Antibody mutants against an archaeal L7Ae-family protein

The target is a ribosomal L7Ae/L30e/S12e/Gadd45 family protein from Candidatus Woesearchaeota archaeon: MEKLKQDLLESSEKLVFGTERNLKLLKDDRIKRIYITSNCIDTIKEEIKRYALHNGKTEIVELNATNSETGLICKKPFSISVIGLIK

The starting antibody, its heavy and light variable chains each numbered straight through from the first residue: VH: QVQLVQSGAEVKKPGASVKVSCRASGYSFTDDTLSWVRQAPGQGLEWMGWITPSGGYTDYSQKLQGRVTMTTDTSTNTVYMELRTLQSDDTAVYYCARMPESPDSYDEKYNESVWGQGTTVTVSS VL: DVVMTQSPLSLPVTLGQPASISCRSSQSLVDGQGYTFLNWFQQGPGQSPRRLIYKVSNRDSGVPDRFSGSGSGTDFTLKISRVEAEDVGVYYCMQMSKWPQTFGGGTKVEIK

Here is the predicted structure of the unmutated complex.
């Protein structure tokens, strides 16, 4: 959570919210760091881990916060299961 | 199937407090943020704040900061809104509401919006 | 706070005819990540509000396809292609793009 709060403060314009957008960017090796919420669907977690391993250097951060808690922390009106920091 | 059921009407004197309950059923209580919205007689809607049921995270409108407290009881799937130091202009119907949003189409599970039936709070001198 | 201005305040409509409601924001509703969270709600007489539209143009579950939303930036529109008797009530726009969430003042739709 502290890494996410730092990215929100320092690199907010590089943050991409949502599973669909992040999976597309991750498949193209355009994600430096990817955050996964505690209640993210297991099949999505495994897909993210698989692409991050293939890419080699993508950092995966598993949050203790749920998708709804993460949304509020990010000051967004939506639940967020996946957050990516683009390269 | 998704329901939000609120506690009954309240009549209060100025200076008192009110605590309105909102019980959720028919969905996973921990997956969404609940909002409180009020409507004074003959007027429009005013957002008061929201709470995450599972983590107890809250965010209140600046106008009400310091007078409002929202809490949860996950054992009963219930959210509470307490408004303190009531004045006559706090007379309103108070709604709890589920208004889910998503960042993209993949995340649009259980995107059904539901409002409680409303709780009339009357503050009279 | 973002001010949401609706027009008209009152909209008498003949059954079966189209209706159009405007909502204008005091600031762009495009957030720092490019999202626009503009909602439309319907409140029938004596009823709780019901969400019709989310994210500018997406109909909520169970909302008839005669309702459509459009717009961008600061100017948004709700259209009813063919007004039915059950559509009477007050319509509100609401933005969730800029904290805090704010509602428009409402548009009362009634049958002539």
């Amino acid at each position: 959570m502290e890494k996410l709060k730092q990215d929100l403060l320092e690199s907010s314009e590089k943050l991409v919210f949502g599973t669909e957008r992040n999976l597309k960017l991750l498949k193209d090796d355009r994600i430096k760091r990817i955050y996964i919420t505690s209640n993210c669907i297991d099949t999505i977690k495994e897909e993210i881990k698989r692409y991050a391993l293939h890419n080699g250097k993508t950092e995966i951060v598993e949050l203790n916060a749920t998708n709804s808690e993460t949304g509020l922390i990010c000051k967004k009106p939506f639940s967020i299961s996946v957050i990516g920091l683009i390269k | 199937q998704v329901q939000l059921v609120q506690s009954g009407a309240e009549v209060k004197k100025p200076g008192a407090s009110v605590k309105v309950s909102c019980r959720a059923s028919g969905y996973s209580f921990t997956d969404d943020t609940l909002s409180w919205v009020r409507q004074a007689p003959g007027q429009g809607l005013e957002w008061m704040g929201w709470i995450t049921p599972s983590g107890g995270y809250t965010d209140y409108s600046q106008k009400l900061q310091g007078r409002v407290t929202m809490t949860t009881d996950t054992s009963t799937n219930t959210v509470y809104m307490e408004l303190r130091t009531l004045q006559s202009d706090d007379t309103a119907v108070y709604y709890c509401a589920r208004m889910p949003e998503s960042p993209d189409s993949y995340d649009e599970k259980y995107n059904e919006s539901v409002w409680g039936q409303g709780t009339t709070v009357t503050v009279s001198s | 706070d973002v001010v949401m201005t609706q027009s008209p305040l009152s909209l008498p409509v003949t059954l079966g005819q189209p209706a159009s409601i405007s909502c204008r924001s005091s600031q762009s509703l495009v957030d720092g990540q490019g999202y626009t969270f503009l909602n439309w709600f319907q409140q029938g007489p004596g009823q709780s509000p019901r969400r019709l539209i989310y994210k500018v143009s997406n109909r909520d579950s169970g909302v008839p396809d005669r309702f459509s939303g459009s717009g961008s930036g600061t100017d948004f529109t709700l259209k009813i292609s063919r007004v039915e008797a059950e559509d009477v009530g007050v319509y509100y726009c609401m933005q969730m793009s800029k904290w805090p969430q704010t509602f428009g003042g409402g548009t009362k739709v009634e049958i002539k």

Every structure here is modelled, and whether a change helps or hurts binding is a computed prediction that no measurement has confirmed.

Take the starting design as the first incumbent. What does the replacement light Phe37→Tyr, in CDR-L1, do to it?

Prediction: binding is probably weaker, so the incumbent stays. Phe37 rests against target Phe78, while Tyr37 cannot be placed with confidence. One inference is that the added hydroxyl suits this greasy, aromatic contact poorly.

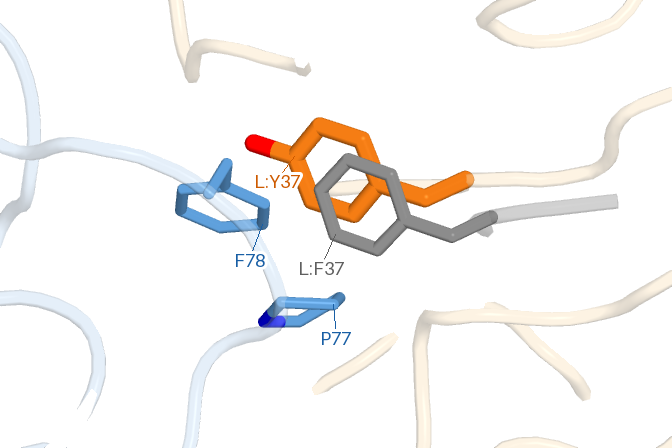
Light Phe37→Tyr beside target Pro77 and Phe78, with the old side chain gray, the new one orange and the target's residues blue. The close-ups each come from a single predicted structure, whose polar contacts are dashed; the text follows the consensus of the predictions, so the two can differ.

Next, a mutant with three replacements: heavy Asp31→Tyr in CDR-H1, heavy Pro103→Leu in CDR-H3 and light Met96→Val in CDR-L3. Do they add up to anything?

Prediction: binding is about unchanged, and none of the three is kept. Leu103 touches more than Pro103 did, adding target Phe17 and Ile80 to Gly18 and Phe78, and its backbone bonds to that of Ser79. Asp31 only grazed target Asn39, Asn67 and Ser68, and Tyr31 holds nothing lasting. Val96 stays on target Pro77, as Met96 did. The contacts don't show why the wider reach of Leu103 brings no net gain.

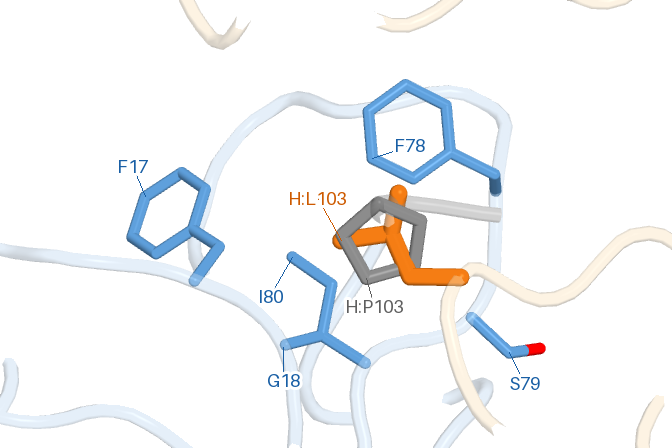
Heavy Pro103→Leu near target Phe17, Gly18, Phe78, Ser79 and Ile80.

What if light Gly32, in CDR-L1, gains a side chain through Gly32→Asn?

Prediction: this mutant outperforms the incumbent in silico and replaces it. Gly32 has no lasting contact with the target, whereas Asn32 hydrogen-bonds to target Lys76. The backbone of heavy Asp31 also picks up a hydrogen bond to target Ser68. As the only replacement, Asn32 can take the credit, probably because a polar amide suits a charged lysine.

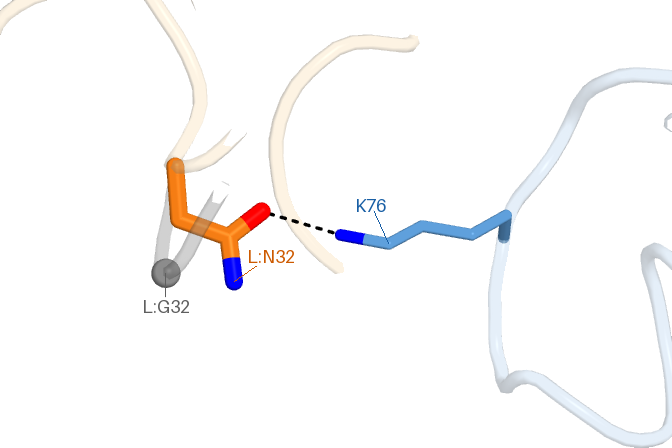
Light Gly32→Asn beside target Lys76.

Back to light Phe37, now with a nonpolar but non-aromatic side chain. How does Phe37→Leu fare?

Prediction: binding is weaker, and Phe37 remains. Leu37 still touches target Phe78, so the contact is not simply lost. The likely cost is the aromatic ring, which leucine cannot supply. The hydrogen bond from light Asn32 to target Lys76 disappears too.

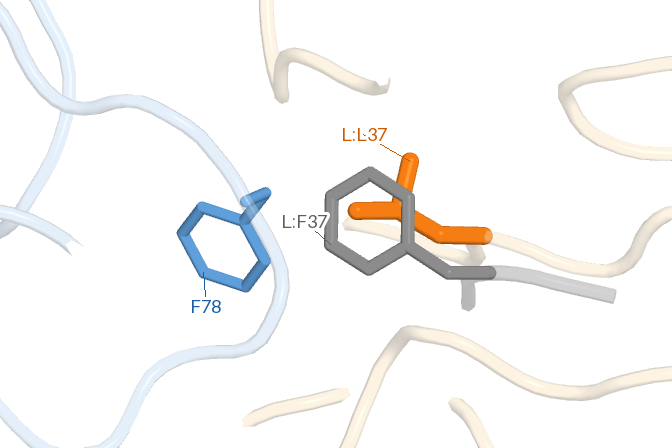
Light Phe37→Leu beside target Phe78.

Consider two tyrosines replaced together: heavy Tyr106→Trp in CDR-H3 and light Tyr35→Gln in CDR-L1. Can the complex absorb both?

Prediction: the pair is predicted to destabilize the complex, and the incumbent holds. Tyr106 lies against target Thr19, Glu20 and Ile44, but Trp106 only brushes Glu20. Gln35 keeps touching target Arg21 yet loses the hydrogen bond Tyr35 made to the backbone of Phe17. Perhaps the bulkier tryptophan fits poorly, though the two effects cannot be separated.

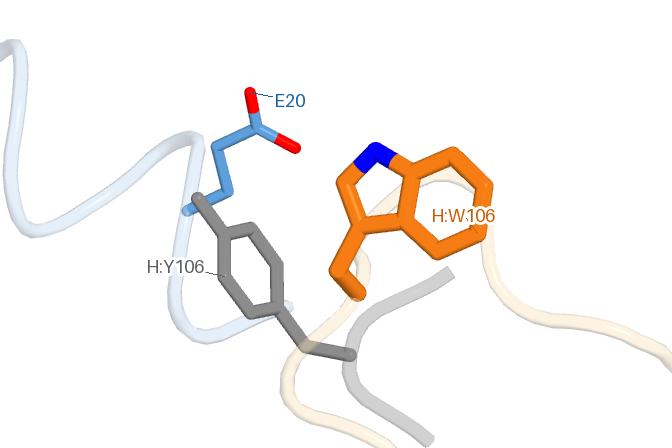
Heavy Tyr106→Trp near target Glu20, with the old binder laid onto the new pose.

Now three large aromatics arrive at once: heavy Thr52→Phe in CDR-H2, heavy Glu101→Tyr in CDR-H3 and light Gln33→Trp in CDR-L1. Does more surface mean more binding?

Prediction: binding is much weaker, and all three are dropped. Thr52 touched target Ser68, Glu69 and Leu72, and Glu101 touched Phe78 and shared a backbone bond with Ser79. The Gln33 side chain hydrogen-bonded to the backbone of target Leu15 and Phe17. None of the new residues can be placed confidently. Tryptophan lacks glutamine's amide, which may be part of the loss.

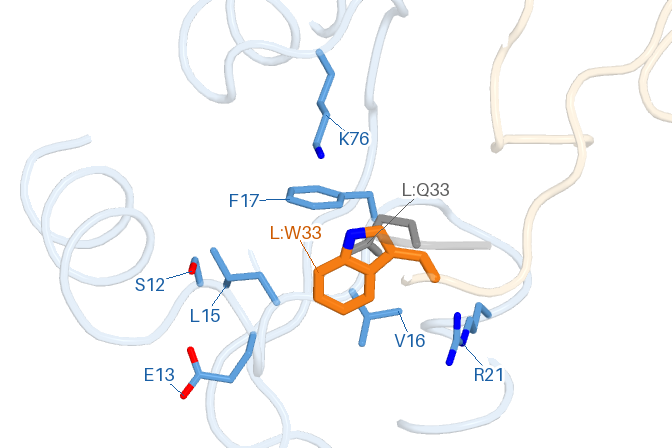
Light Gln33→Trp near target Leu15, Val16, Phe17 and Arg21.

How about heavy Pro103→Ile and heavy Asp107→Glu, both in CDR-H3, together with light Met96→Arg in CDR-L3?

Prediction: binding is stronger, and this mutant becomes the incumbent with all three replacements. Pro103 met only target Phe78; Ile103 also reaches Phe17, Gly18 and Ile80, and its backbone bonds to that of Ser79. Asp107 had no lasting contact, but Glu107 hydrogen-bonds to target Asn67 and Ser81, plausibly because its side chain is longer. Arg96 stays on Pro77, as Met96 did. The gain belongs to the trio, not to any one member.

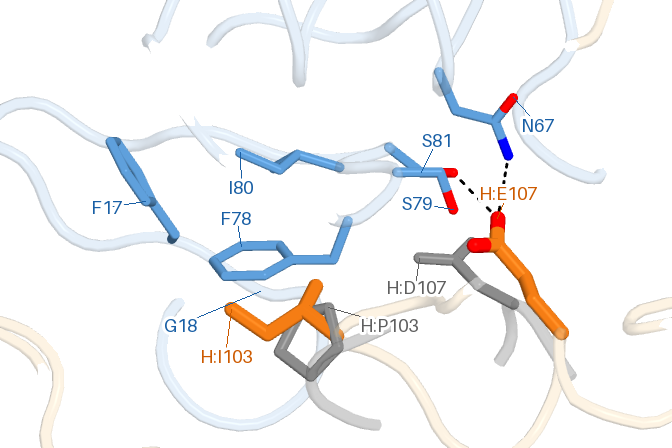
Heavy Pro103→Ile and heavy Asp107→Glu near target Phe17, Asn67, Phe78, Ser79 and Ser81.

Suppose heavy Ser54→Arg (CDR-H2), heavy Asp104→Thr (CDR-H3) and light Asn32→Gln (CDR-L1) are combined. Would a new positive charge pay its way?

Prediction: the mutant underperforms in silico by a wide margin, and the incumbent stays. Arg54 does form a salt bridge with target Glu69, where Ser54 made a hydrogen bond. Meanwhile Thr104 loses the hydrogen bonds Asp104 made to target Thr19, and Gln32 only skims Lys76, which Asn32 had bonded. The lost polar contacts may outweigh the new salt bridge.

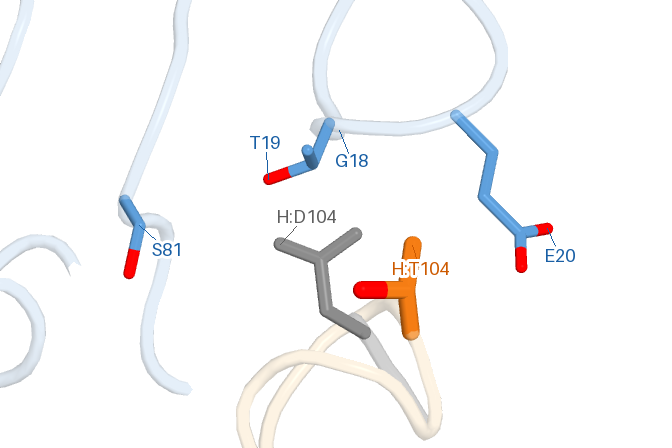
Heavy Asp104→Thr near target Gly18, Thr19, Glu20 and Ser81.

What does the small replacement light Ser97→Thr, in CDR-L3, change?

Prediction: almost nothing; binding is about the same, and Ser97 is retained. Neither side chain has a lasting contact with the target, which fits the flat result.

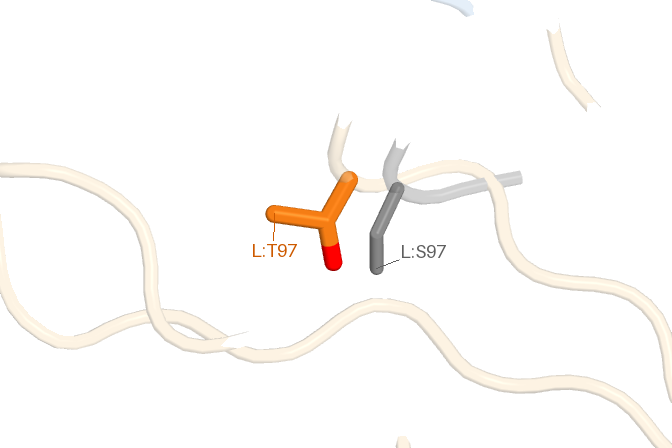
Light Ser97→Thr, with no target residue close enough to be drawn.

Try heavy Thr52→Tyr in CDR-H2 with heavy Tyr106→Asn in CDR-H3. Can a tyrosine gained in one loop offset one lost in another?

Prediction: no, binding is weaker and the incumbent survives. Tyr52 gains a hydrogen bond to target Thr66 and still touches Glu69 and Leu72. Asn106, however, loses the hydrogen bond to Thr19 and merely grazes Ile41 and Ile44. Elsewhere, heavy Asp59 gives up its salt bridge with target Lys75. Losing the aromatic ring at 106 is a reasonable suspect, but not an isolated one.

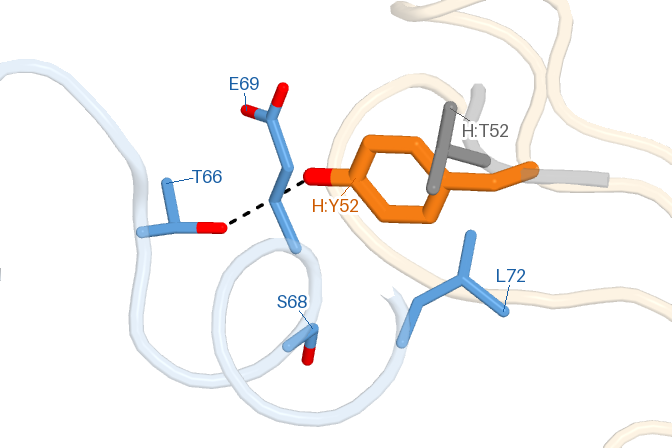
Heavy Thr52→Tyr near target Thr66, Ser68, Glu69 and Leu72.

Two residues without lasting target contact change next: heavy Pro100→Leu in CDR-H3 and light Trp99→Leu in CDR-L3. Do two leucines matter?

Prediction: binding is much stronger, and the mutant takes over as incumbent with both leucines. Leu100 now lies against target Phe78 and Ser79, and Leu99 against Lys75. Heavy Trp50 also meets Lys75, and the heavy Asp31 side chain hydrogen-bonds to Asn39. New nonpolar contact probably contributes, though the credit is shared.

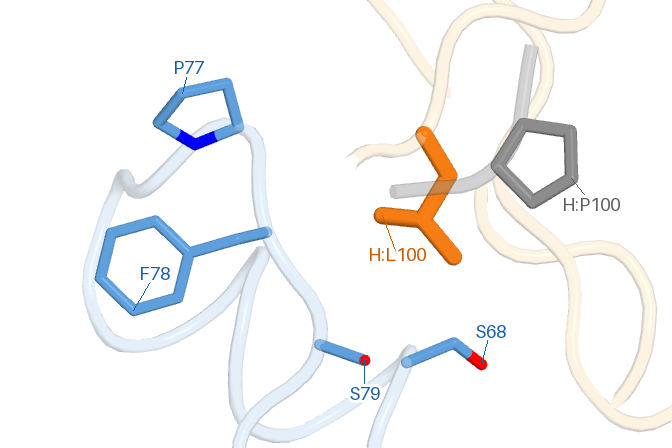
Heavy Pro100→Leu near target Ser68, Pro77, Phe78 and Ser79.

With target Glu69 close by, is heavy Thr52→Arg in CDR-H2 attractive, when paired with light Asn32→Gln in CDR-L1?

Prediction: the pair is predicted to destabilize the complex strongly, and neither is kept. Arg52 does gain a salt bridge with Glu69 while still touching Leu72. But Gln32 loses the hydrogen bond to Lys76, and the backbone of heavy Gly55 loses its own to Glu69. The added charge evidently does not compensate.

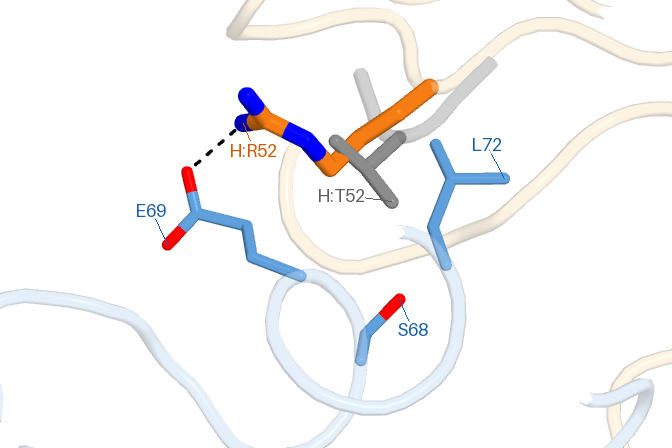
Heavy Thr52→Arg near target Ser68, Glu69 and Leu72.

What follows from heavy Glu107→Thr in CDR-H3 plus light Tyr35→Leu in CDR-L1?

Prediction: binding is weaker, and the incumbent stands. Glu107 hydrogen-bonds to target Asn67, Ser79 and Ser81; Thr107 reaches none of them steadily. Tyr35 hydrogen-bonds to Arg21, which Leu35 scarcely meets. Both positions lose polar contacts, a likely cause.

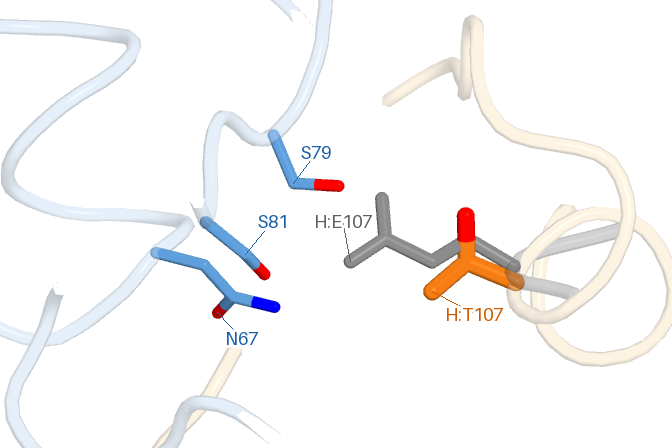
Heavy Glu107→Thr near target Asn67, Ser79 and Ser81.

Is a milder change at the same CDR-H3 position tolerated, in the form of heavy Glu107→Asp with heavy Ser54→Arg?

Prediction: this mutant underperforms in silico, so both are dropped. Asp107 keeps the charge but just skims the three residues Glu107 had bonded, perhaps because it is shorter. Arg54 again forms a salt bridge with target Glu69, and again that brings no net benefit.

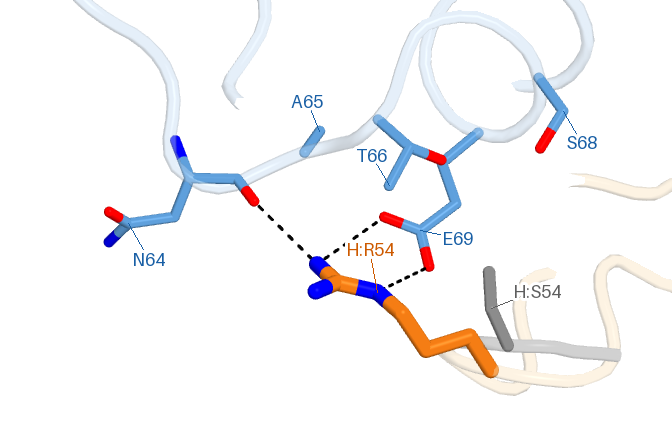
Heavy Ser54→Arg near target Asn64, Thr66, Ser68 and Glu69.

Three more together: heavy Ile103→Leu and heavy Tyr106→His in CDR-H3, and light Asp31→Thr in CDR-L1. Which contacts survive?

Prediction: binding is much weaker, and the incumbent keeps its place. Leu103 still touches target Phe78 and adds Phe17. His106 stays on Thr19, Ile41 and Ile44 but loses the hydrogen bond to Thr19. Thr31 has no charge with which to keep Asp31's salt bridge to Lys76, and the bond from neighboring Asn32 to that lysine goes too. These polar losses likely matter most.

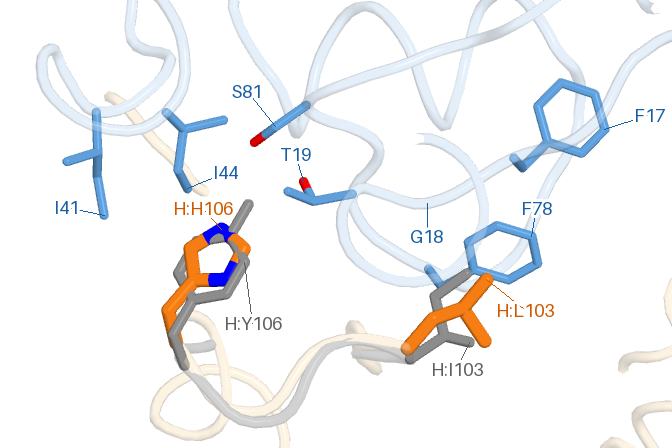
Heavy Tyr106→His and heavy Ile103→Leu near target Thr19, Ile41, Ile44 and Phe78.

Can CDR-L3 be tuned with light Arg96→Met and light Leu99→Ile?

Prediction: binding is weaker, and Arg96 and Leu99 stay. Met96 still touches target Pro77 and Ile99 still touches Lys75, though heavy Trp50 loses its contact with Lys75. The contacts explain little of this result.

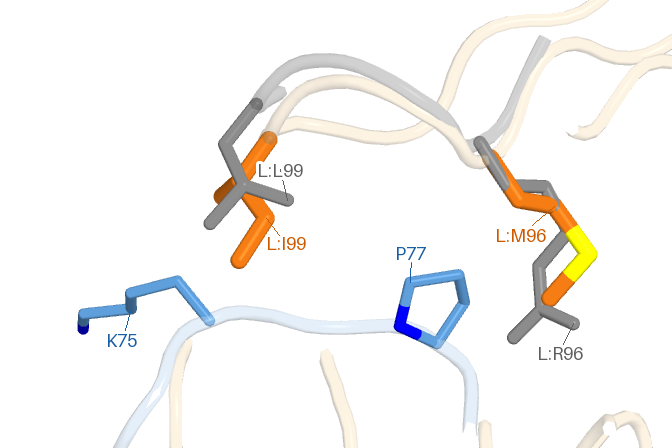
Light Arg96→Met and light Leu99→Ile near target Lys75 and Pro77.

And if light Arg96→Met comes with light Leu99→Trp and, in CDR-L1, light Tyr35→Asn?

Prediction: binding is much weaker, and the incumbent remains. Asn35 loses both the hydrogen bond and the contact Tyr35 had with target Arg21. Trp99 only grazes Lys75 and Pro77, while Met96 keeps Pro77. The loss at Arg21 is the clearest change, but it is not isolated.

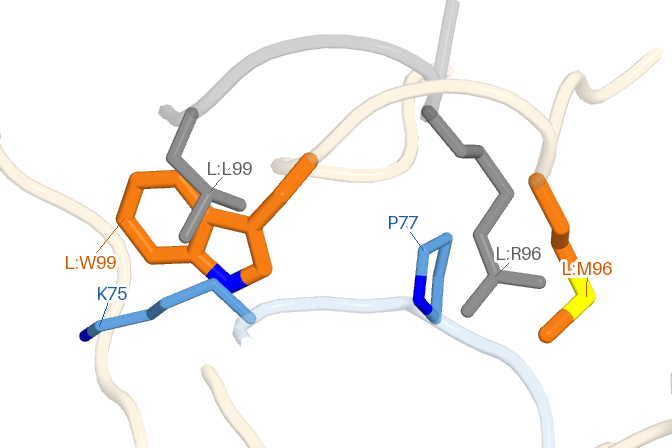
Light Arg96→Met and light Leu99→Trp near target Lys75 and Pro77.

Finally, two neighbors in CDR-L1: light Asp31→Gln and light Asn32→Ala. What becomes of target Lys76?

Prediction: the pair is predicted to destabilize the complex severely, and neither is adopted. Gln31 turns up against target Phe78, giving up the salt bridge with Lys76, and Ala32 cannot replace Asn32's hydrogen bond. Leaving that positive charge unanswered is the probable cost.

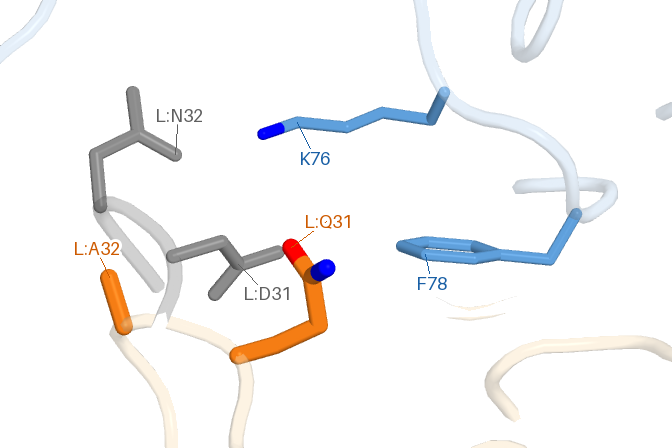
Light Asp31→Gln and light Asn32→Ala near target Lys76 and Phe78.

The overall best is therefore the mutant that brought in heavy Leu100 and light Leu99, on top of light Asn32, heavy Ile103, heavy Glu107 and light Arg96. Its predicted binding is much stronger than the starting design's: VH: QVQLVQSGAEVKKPGASVKVSCRASGYSFTDDTLSWVRQAPGQGLEWMGWITPSGGYTDYSQKLQGRVTMTTDTSTNTVYMELRTLQSDDTAVYYCARMLESIDSYEEKYNESVWGQGTTVTVSS VL: DVVMTQSPLSLPVTLGQPASISCRSSQSLVDNQGYTFLNWFQQGPGQSPRRLIYKVSNRDSGVPDRFSGSGSGTDFTLKISRVEAEDVGVYYCMQRSKLPQTFGGGTKVEIK

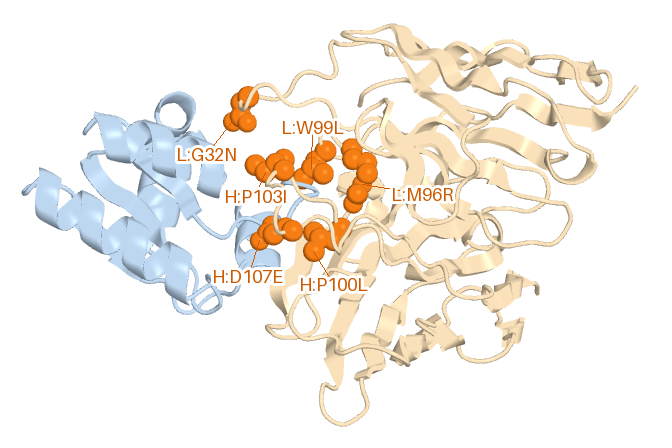
The whole final complex, target pale blue and binder pale orange, with the side chains that differ from the start as orange spheres.

What does this target want from a binder? The predictions favor answering target Lys76 with light Asp31 and Asn32. Only Gly32→Asn was tested alone; the losses with Gln or Ala at 32, and Thr or Gln at 31, came in combinations. They also favor a plain phenylalanine at light 37 against target Phe78, since Tyr and Leu each did worse alone, Tyr less certainly.

Other lessons are shared among replacements and so more tentative. Nonpolar side chains at heavy 100 and 103 suit the area around Phe78, with Leu100 and Ile103 in the best design. Heavy Glu107 is favored for its length and polarity, and heavy Asp104 for its bonds to Thr19. Tyrosine is favored at heavy 106, beside Thr19 and the isoleucines, and at light 35, beside Arg21. Light Gln33 serves the backbone of Leu15 and Phe17.

Near Glu69, small heavy Thr52 and Ser54 are the safer choice: every mutant with a bulkier residue there did worse, even when arginine formed a salt bridge. In CDR-L3, Arg96 and Leu99 are best left alone, though the contacts don't say why, while position 97 seems indifferent. The thing to avoid is trading an established polar contact for sheer size or an extra charge.